User: The target is the ribosome assembly RNA-binding protein YhbY from Gammaproteobacteria: MSLQARERRNLRRVGHHLDPVVTIGDGGVSDGVIAETNRALKDHELIKVRLPAVEREDRRALADALCAACRAELVQSIGRIVLIYRAAAEPDPNKSNVLRHQLAR

The starting binder is a nanobody: EVQLVESGGGVVQPGGSLRLSCVASRIISPISVFAWYRQTPGNQRDWLATIYSGGSTTYADSVKGRFTVSRDNAKNTVYLQMNSLRPEDTALYYCRDVVRLYWGQGTLVTVSS

Backbone model:
Amino acid sequence: MSLQARERRNLRRVGHHLDPVVTIGDGGVSDGVIAETNRALKDHELIKVRLPAVEREDRRALADALCAACRAELVQSIGRIVLIYRAAAEPDPNKSNVLRHQLAR
Amino acid sequence: EVQLVESGGGVVQPGGSLRLSCVASRIISPISVFAWYRQTPGNQRDWLATIYSGGSTTYADSVKGRFTVSRDNAKNTVYLQMNSLRPEDTALYYCRDVVRLYWGQGTLVTVSS
């Protein structure tokens, strides 16, 4: 089930200040990158990923492949940075970028 | 480690058709995304089409309606059906594994009367 427009807008707002925690290198979406991304999504639910310097059409396809492999939603793409989301079954309020933002601050 | 081998290129008259194939030498990932590019001398490679593991496709405007990309996952093969070919389609055609960032060697298509 895909994200609703309101949810996407909220996730973009939350993600604005995040730094990338996963970088895809010259090997593309390798098994190691998938494993690293799955761990980051489980911990943080909303993460930024840095894509390699390749043609624009390849960057989009890499992002889509990563999201398919990790069962994540592509929230936003700006240049070589993509913001992706996957809700955790039991998110940790100390690690989740979504929960930490939602708590009264 | 992964080799992509394109085939099916050749000489065809304007208006004709060709089917290109791209075979991966071995299975490398359950998530595979392939693209077709073409290149003329002195120019950068031009993106033509992308096909995802689930079968969804995207196309460059220049080839929509004339080119169709498809895949047979059991054979690790991607196809490019090219119809209504024009002289400006003359190029070296490349297959690309987008997930692992590999290129094939290319197959030449010449559209000439």

Where do they meet?

Expert: The site combines a helical stretch of the target, from Glu57 to Ala69, with loops around Asp26 to Val29 and Pro52 to Glu55. The binder's CDR3 reaches both helix and loop, assisted by CDR1, CDR2 and the framework. Numbering is sequential along each chain, not an antibody scheme. All structures and changes in binding here are predictions, not measurements. Each variant is built on and compared with the incumbent, the best design so far.

User: What comes of giving the binder tryptophan in place of Phe34 and aspartate in place of Gly54?

Expert: This variant ranks far higher and becomes the incumbent. Neither position, in CDR1 and CDR2 respectively, touches the target consistently before or after, and the binder's Tyr52 even loses its hydrogen bond to target Asp64. The contacts do not explain the gain, and neither swap can be credited alone.

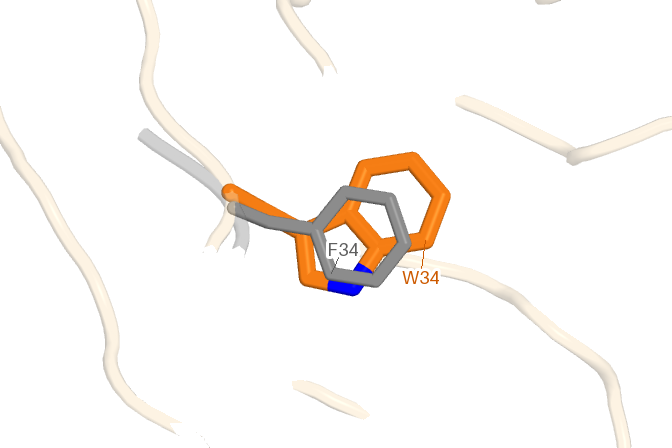
Tryptophan in place of Phe34, with old side chains gray, new ones orange and target residues blue in the close-ups, though none is near enough to appear here. Throughout, dashed lines are the polar contacts of just the one model drawn; the discussion ignores those that don't recur across predictions.

User: What about proline in place of Ile31, asparagine in place of Val33 and isoleucine in place of Val99?

Expert: The trio underperforms badly in silico, leaving no reliable docking. In the incumbent's CDR1, Ile31 rests on target Ala65 and Ala69, while Val33 grazes Ala61 and Ala65. Val99 in CDR3 forms a backbone-to-backbone hydrogen bond with target Val29. Polar asparagine may suit the alanine patch poorly, or proline may distort the loop, but the effects cannot be separated.

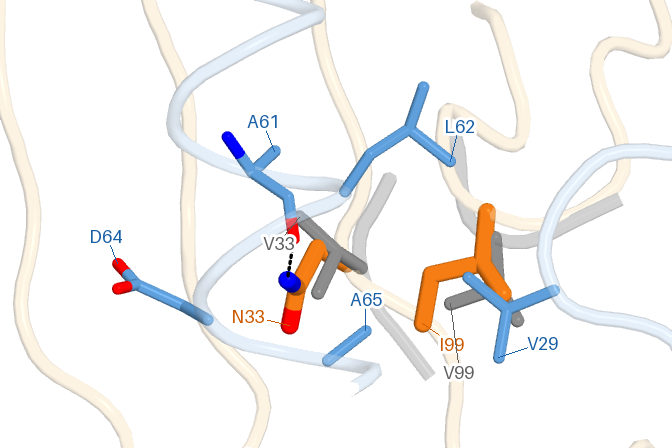
Isoleucine in place of Val99 and asparagine in place of Val33, with target Val29, Ala61 and Ala65.

User: And phenylalanine in place of Val98?

Expert: That swap is computed to be strongly unfavorable. The CDR3 valine lies against target Asp58 and Ala61, whereas the phenylalanine variant has no dependable placement. An aromatic ring is probably too large for a spot so close to the helix.

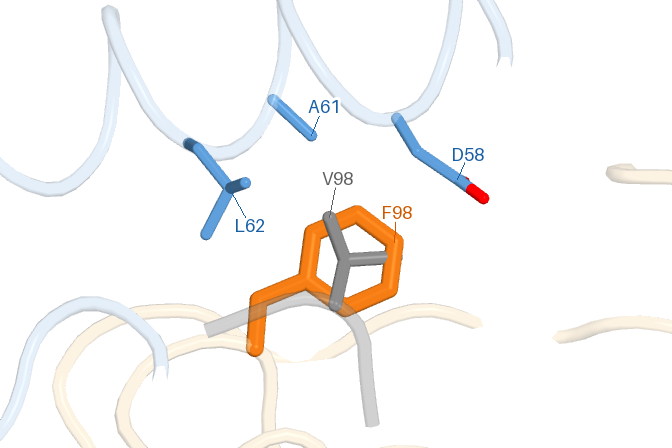
Phenylalanine in place of Val98, beside target Asp58, Ala61 and Leu62.

User: How does tyrosine in place of Arg96 fare?

Expert: It ranks much lower. Arg96 in CDR3 makes a salt bridge with target Asp58, and with tyrosine the binding mode becomes uncertain. Tyrosine can donate a hydrogen bond but has no positive charge, so this single swap suggests that the charge pairing anchors the binder.

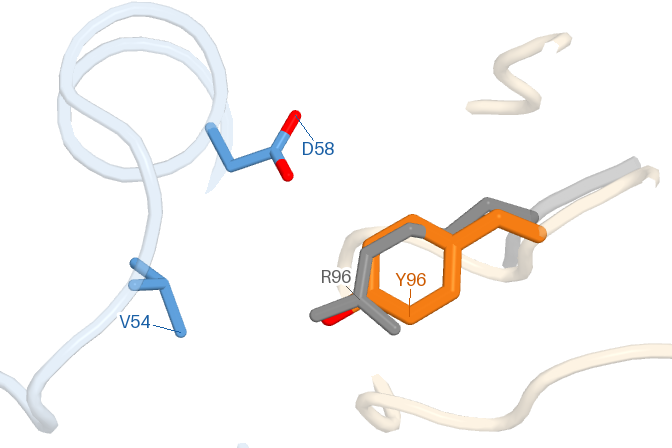
Tyrosine in place of Arg96, near target Val54 and Asp58.

User: Suppose the binder has proline in place of Arg96 and arginine in place of Leu101.

Expert: The pair is computed to be highly unfavorable, and no convincing complex emerges. Proline removes the charge that meets target Asp58, while arginine replaces a CDR3 leucine that nestles against target Asp26 and Gly28. A positive charge near Asp26 might seem attractive, but it does not rescue this combination.

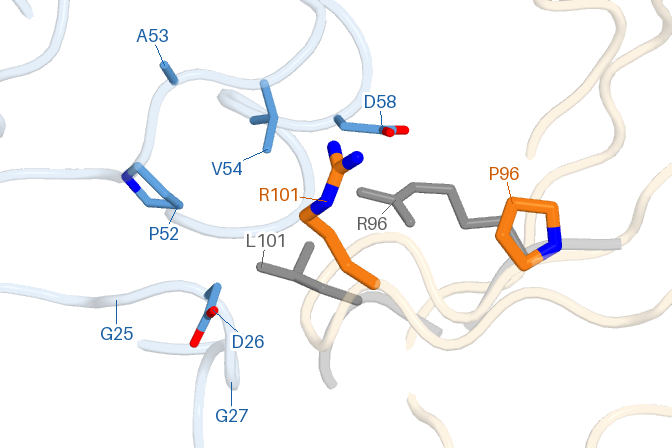
Arginine in place of Leu101 and proline in place of Arg96, overlaid on the earlier pose near target Asp26 and Asp58.

User: What does threonine in place of Leu101 do by itself?

Expert: It underperforms by a wide margin in silico. Leucine covers the target loop at Asp26 and Gly28, but with threonine the binder cannot be placed reliably. Glycine leaves its backbone exposed for close packing, and the shorter, more polar threonine probably covers that surface less well.

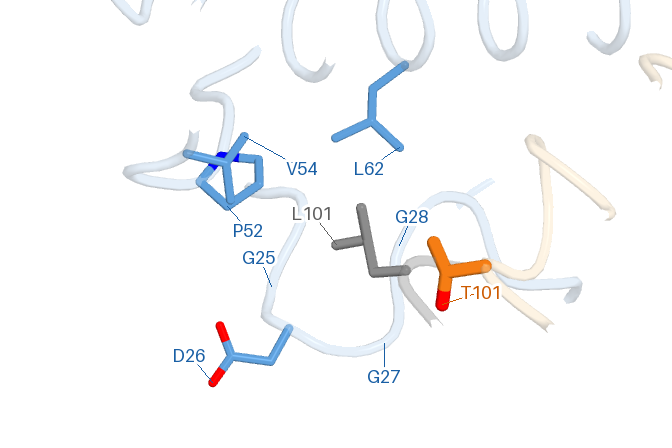
Threonine in place of Leu101, with target Asp26, Gly28 and Leu62.

User: And alanine in place of Val98?

Expert: This one ranks clearly higher and takes over as incumbent. Where valine presses on target Asp58 and Ala61, alanine only brushes Ala61 and Leu62. Meanwhile the binder's Val33 settles against target Ala61 and Ala65, and its Ser53 gains a backbone hydrogen bond to target Asp64. Binder Tyr37 and Tyr52 give up packing against Asp58 and Ala61, respectively. Together with the phenylalanine result, this suggests that a small residue at 98 lets neighboring loops approach the helix.

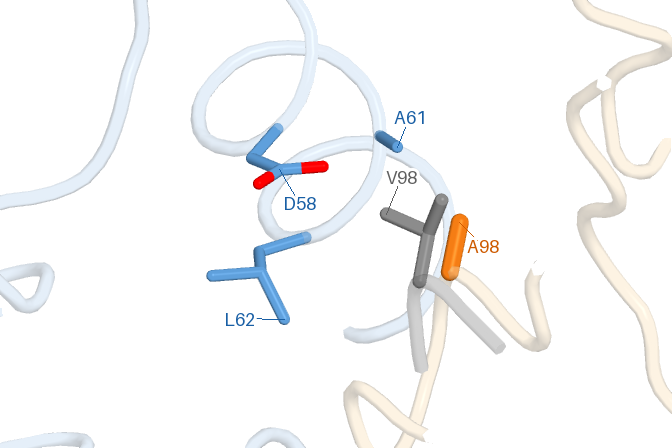
Alanine in place of Val98, next to target Asp58, Ala61 and Leu62.

User: What happens with arginine in place of Tyr52, threonine in place of Arg96 and glutamate in place of Leu101?

Expert: The variant ranks far lower, with no trustworthy pose. It alters CDR2's Tyr52, which lies against target Asp64, removes the salt bridge to target Asp58, and replaces the leucine touching target Gly28 and Leu62. Glutamate could also be repelled by the target's nearby Asp26. Any of these might contribute.

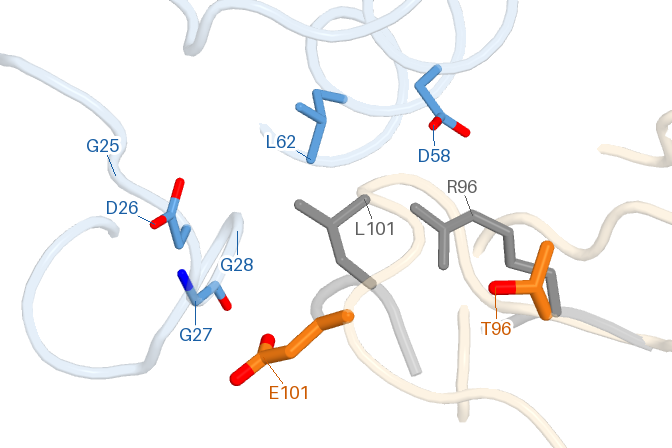
Glutamate in place of Leu101 and threonine in place of Arg96, superimposed on the earlier pose with target Asp26, Asp58 and Leu62.

User: How about leucine in place of Val33 and glycine in place of Ser53?

Expert: In silico, these swaps underperform severely, and the docking is unresolved. Val33 sits against target Ala61, Asp64 and Ala65, and Ser53 in CDR2 hydrogen-bonds to Asp64 through both backbone and side chain. Leucine may crowd the helix, or glycine may loosen CDR2; the pair does not reveal which.

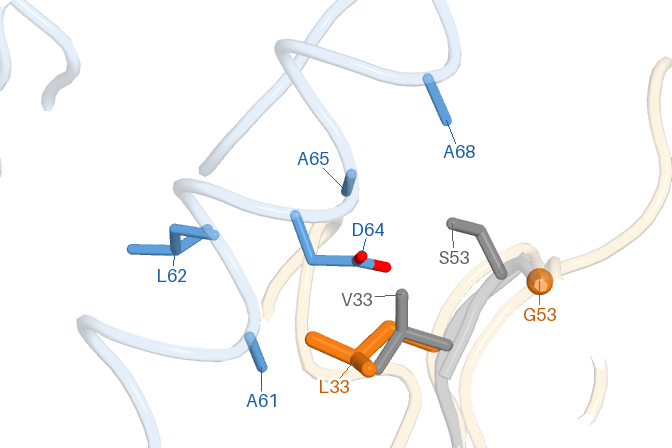
Leucine in place of Val33 and glycine in place of Ser53, laid onto the earlier pose beside target Ala61, Asp64 and Ala65.

User: What of alanine in place of Val33, isoleucine in place of Ser53 and lysine in place of Arg100?

Expert: The set is computed to be plainly favorable, making it the new incumbent. Ala33 only skims target Ala61, and Ile53 leans on target Asp64 where serine made hydrogen bonds. In CDR3, the salt bridge from Arg100 to target Asp31 gives way to a hydrogen bond from Lys100 to the backbone of target Val29.

Elsewhere, the binder's Tyr52 moves from target Asp64 to Ala61, its Tyr37 meets target Glu55, and its Ser56 hydrogen-bonds to target Arg60. A better overall fit may outweigh the lost polar contacts, though no swap is isolated.

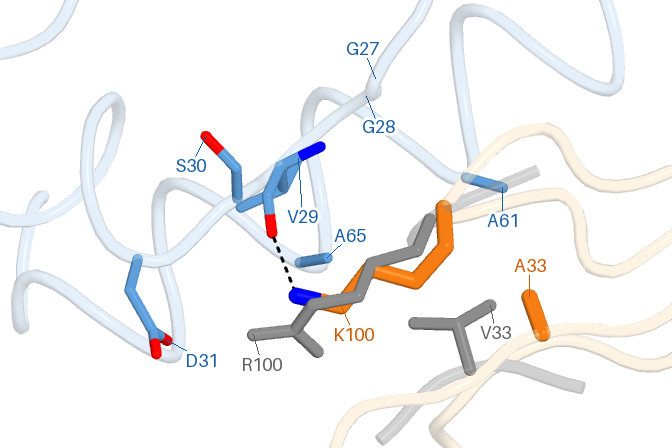
Lysine in place of Arg100 and alanine in place of Val33, with target Val29, Asp31 and Ala61.

User: And serine in place of Asp54, leucine in place of Lys100 and glycine in place of Leu101?

Expert: This variant ranks much lower, and it docks differently. The binder's Asp54 only grazes target Arg60, whereas Ser54 touches target Glu55 and hydrogen-bonds to Asp58. However, positions 100 and 101 lose their hold on target Val29, Asp26, Gly28 and Leu62. The new CDR2 contacts apparently cannot compensate for releasing that part of CDR3.

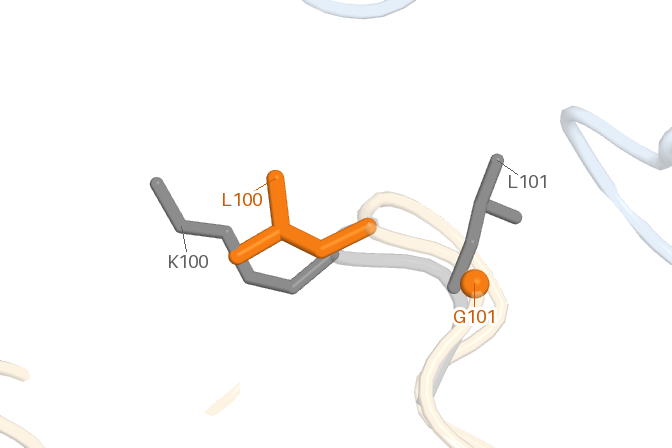
Glycine in place of Leu101 and leucine in place of Lys100, with the old binder laid onto the new pose and no target residue close enough to draw.

User: What about phenylalanine in place of both Tyr52 and Leu101?

Expert: The double swap is computed to be very unfavorable, leaving the binder's position in doubt. Tyr52 lies along target Glu57, Arg60 and Ala61, and phenylalanine keeps its ring but drops the hydroxyl. At 101, a rigid ring may fit target Asp26, Gly28 and Leu62 less well than leucine. Either change could be responsible.

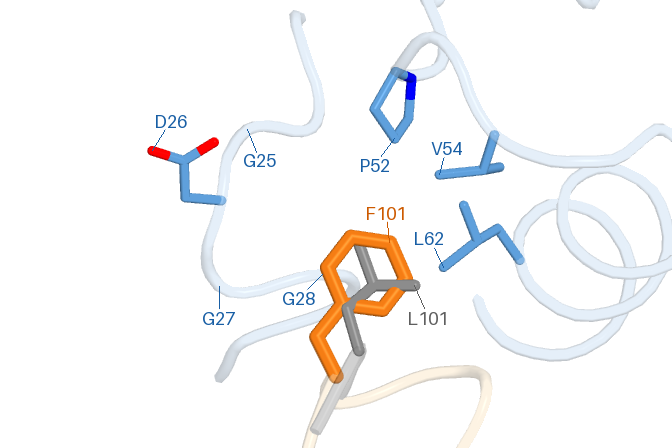
Phenylalanine in place of Leu101, near target Asp26, Gly28 and Leu62.

User: How does the binder do with phenylalanine in place of Thr58?

Expert: It underperforms heavily in silico, and no pose is dependable. This CDR2 threonine makes only glancing contact with target Glu57 and Arg60, so there is little to lose directly. More likely, a bulky nonpolar ring is poorly accommodated beside those charged side chains.

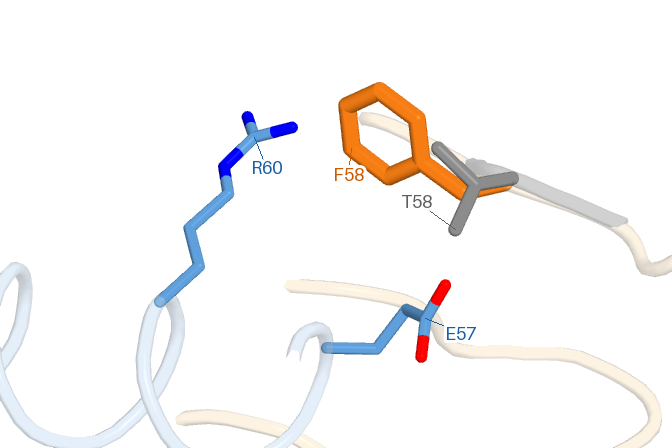
Phenylalanine in place of Thr58, overlaid on the earlier pose by target Glu57 and Arg60.

User: And arginine in place of Tyr52, on its own?

Expert: The ranking is far lower. Tyrosine's contacts with target Glu57, Arg60 and Ala61 give way to an uncertain docking. Although acidic residues are close, so is the target's positive Arg60, and a flexible charged chain probably cannot reproduce the ring's fit against the helix.

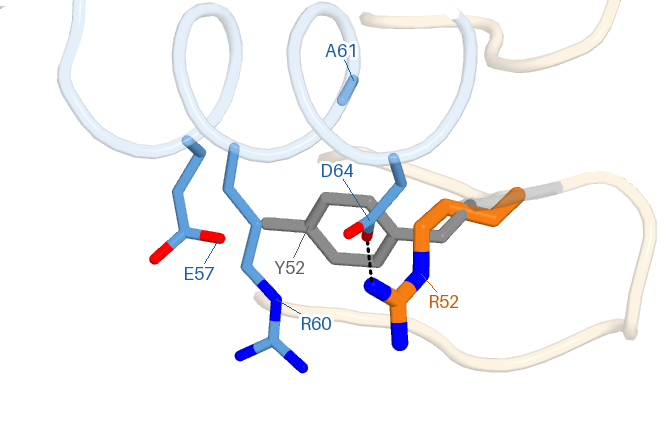
Arginine in place of Tyr52, among target Glu57, Arg60, Ala61 and Asp64.

User: What follows from tryptophan in place of Tyr52 and leucine in place of Lys100?

Expert: Together they are computed to be sharply unfavorable, with no credible placement. Tryptophan may be too broad for tyrosine's spot by target Glu57, Arg60 and Ala61, and leucine's side chain cannot hydrogen-bond to the backbone of target Val29. Their separate costs are unknown.

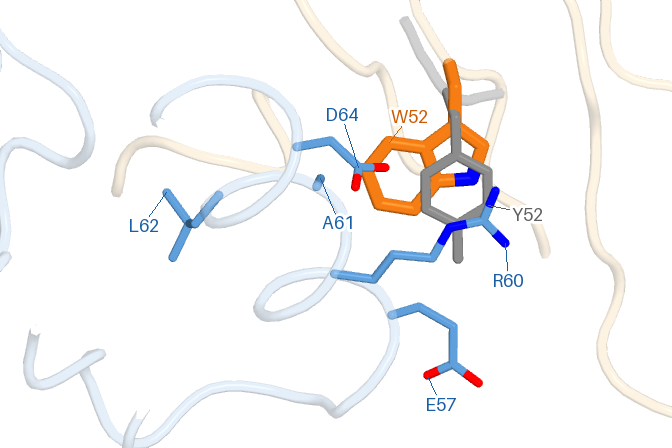
Tryptophan in place of Tyr52, superimposed on the earlier pose with target Glu57, Arg60 and Ala61.

User: Suppose the binder takes serine in place of Pro30, serine in place of Ile53 and arginine in place of Lys100.

Expert: That variant greatly underperforms in silico. Arg100 keeps the hydrogen bond to the backbone of target Val29 and restores the salt bridge to Asp31, while binder Tyr52 gains a hydrogen bond to the backbone of target Glu57. Ser53, though, loses isoleucine's contact with target Asp64, and position 30 in CDR1 has no lasting contact either way. Lost packing or a more flexible CDR1 might be the cause, but the contacts leave the size of the drop unexplained.

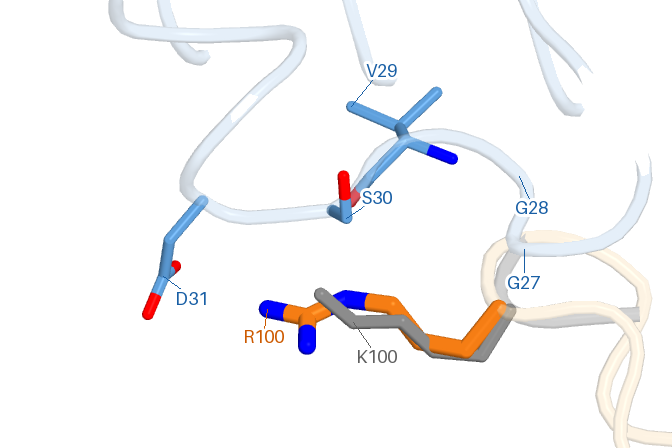
Arginine in place of Lys100, beside target Val29 and Asp31.

User: What about phenylalanine in place of Tyr52, tyrosine in place of Val99 and asparagine in place of Lys100?

Expert: The combination ranks far lower and yields no reliable complex. Val99 fits against target Val29 and Ala65 while pairing backbones with Val29, an arrangement that tyrosine's bulk could disrupt. Asparagine may be too short to reach that backbone as lysine does, and position 52 loses its hydroxyl beside the helix. None can be singled out.

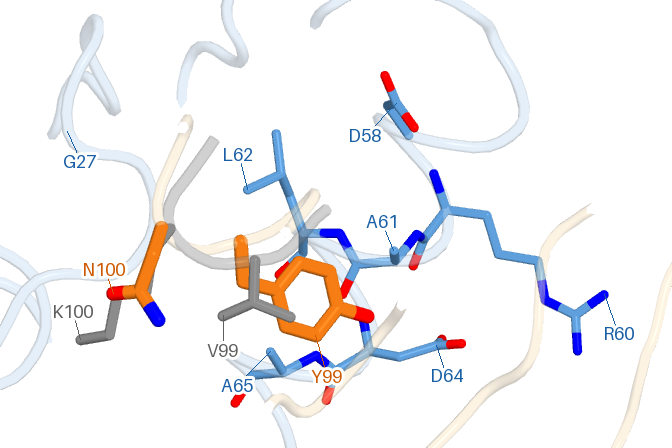
Tyrosine in place of Val99 and asparagine in place of Lys100, laid onto the earlier pose near target Gly27, Leu62 and Ala65.

User: Which design is best overall?

Expert: The incumbent carrying Ala33, Trp34, Ile53, Asp54, Ala98 and Lys100 ranks far higher than the start and has a confidently predicted interface: EVQLVESGGGVVQPGGSLRLSCVASRIISPISAWAWYRQTPGNQRDWLATIYIDGSTTYADSVKGRFTVSRDNAKNTVYLQMNSLRPEDTALYYCRDAVKLYWGQGTLVTVSS

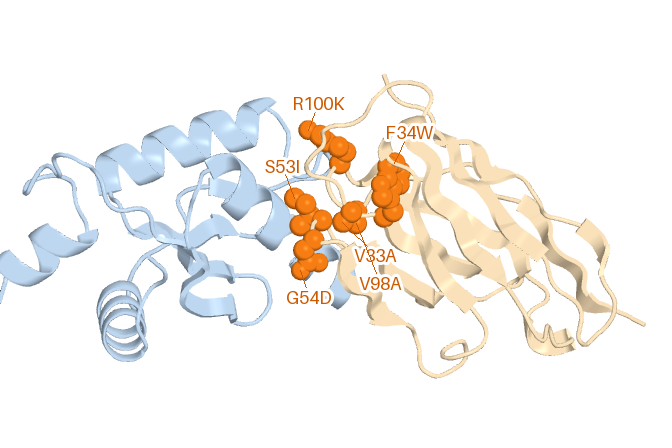
The final complex, with the target pale blue, the binder pale orange and the side chains that differ from the start as orange spheres.

User: So what does this target want from a binder?

Expert: The predictions favor a positive Arg96 paired with target Asp58, a nonpolar Leu101 covering target Asp26, Gly28 and Leu62, and an aromatic Tyr52 along target Glu57, Arg60 and Ala61. Single swaps support each. They also favor a small side chain at binder position 98.

In the best model, compact Val99 and long, polar Lys100 hold the backbone of target Val29, Ile53 rests on target Asp64, and Ser56 hydrogen-bonds to target Arg60. The framework helps too, with Tyr37 hydrogen-bonding to target Asp58 and Trp47 against target Glu55 and Glu57. Ala33, Ile53 and Lys100 are favored only as a group, as are Trp34 and Asp54.

The predictions argue against bulky rings at binder positions 58 and 98, losing the charge at 96, a short polar residue at 101 and arginine at 52. On this acidic site, they appear to reward close fit more than added salt bridges.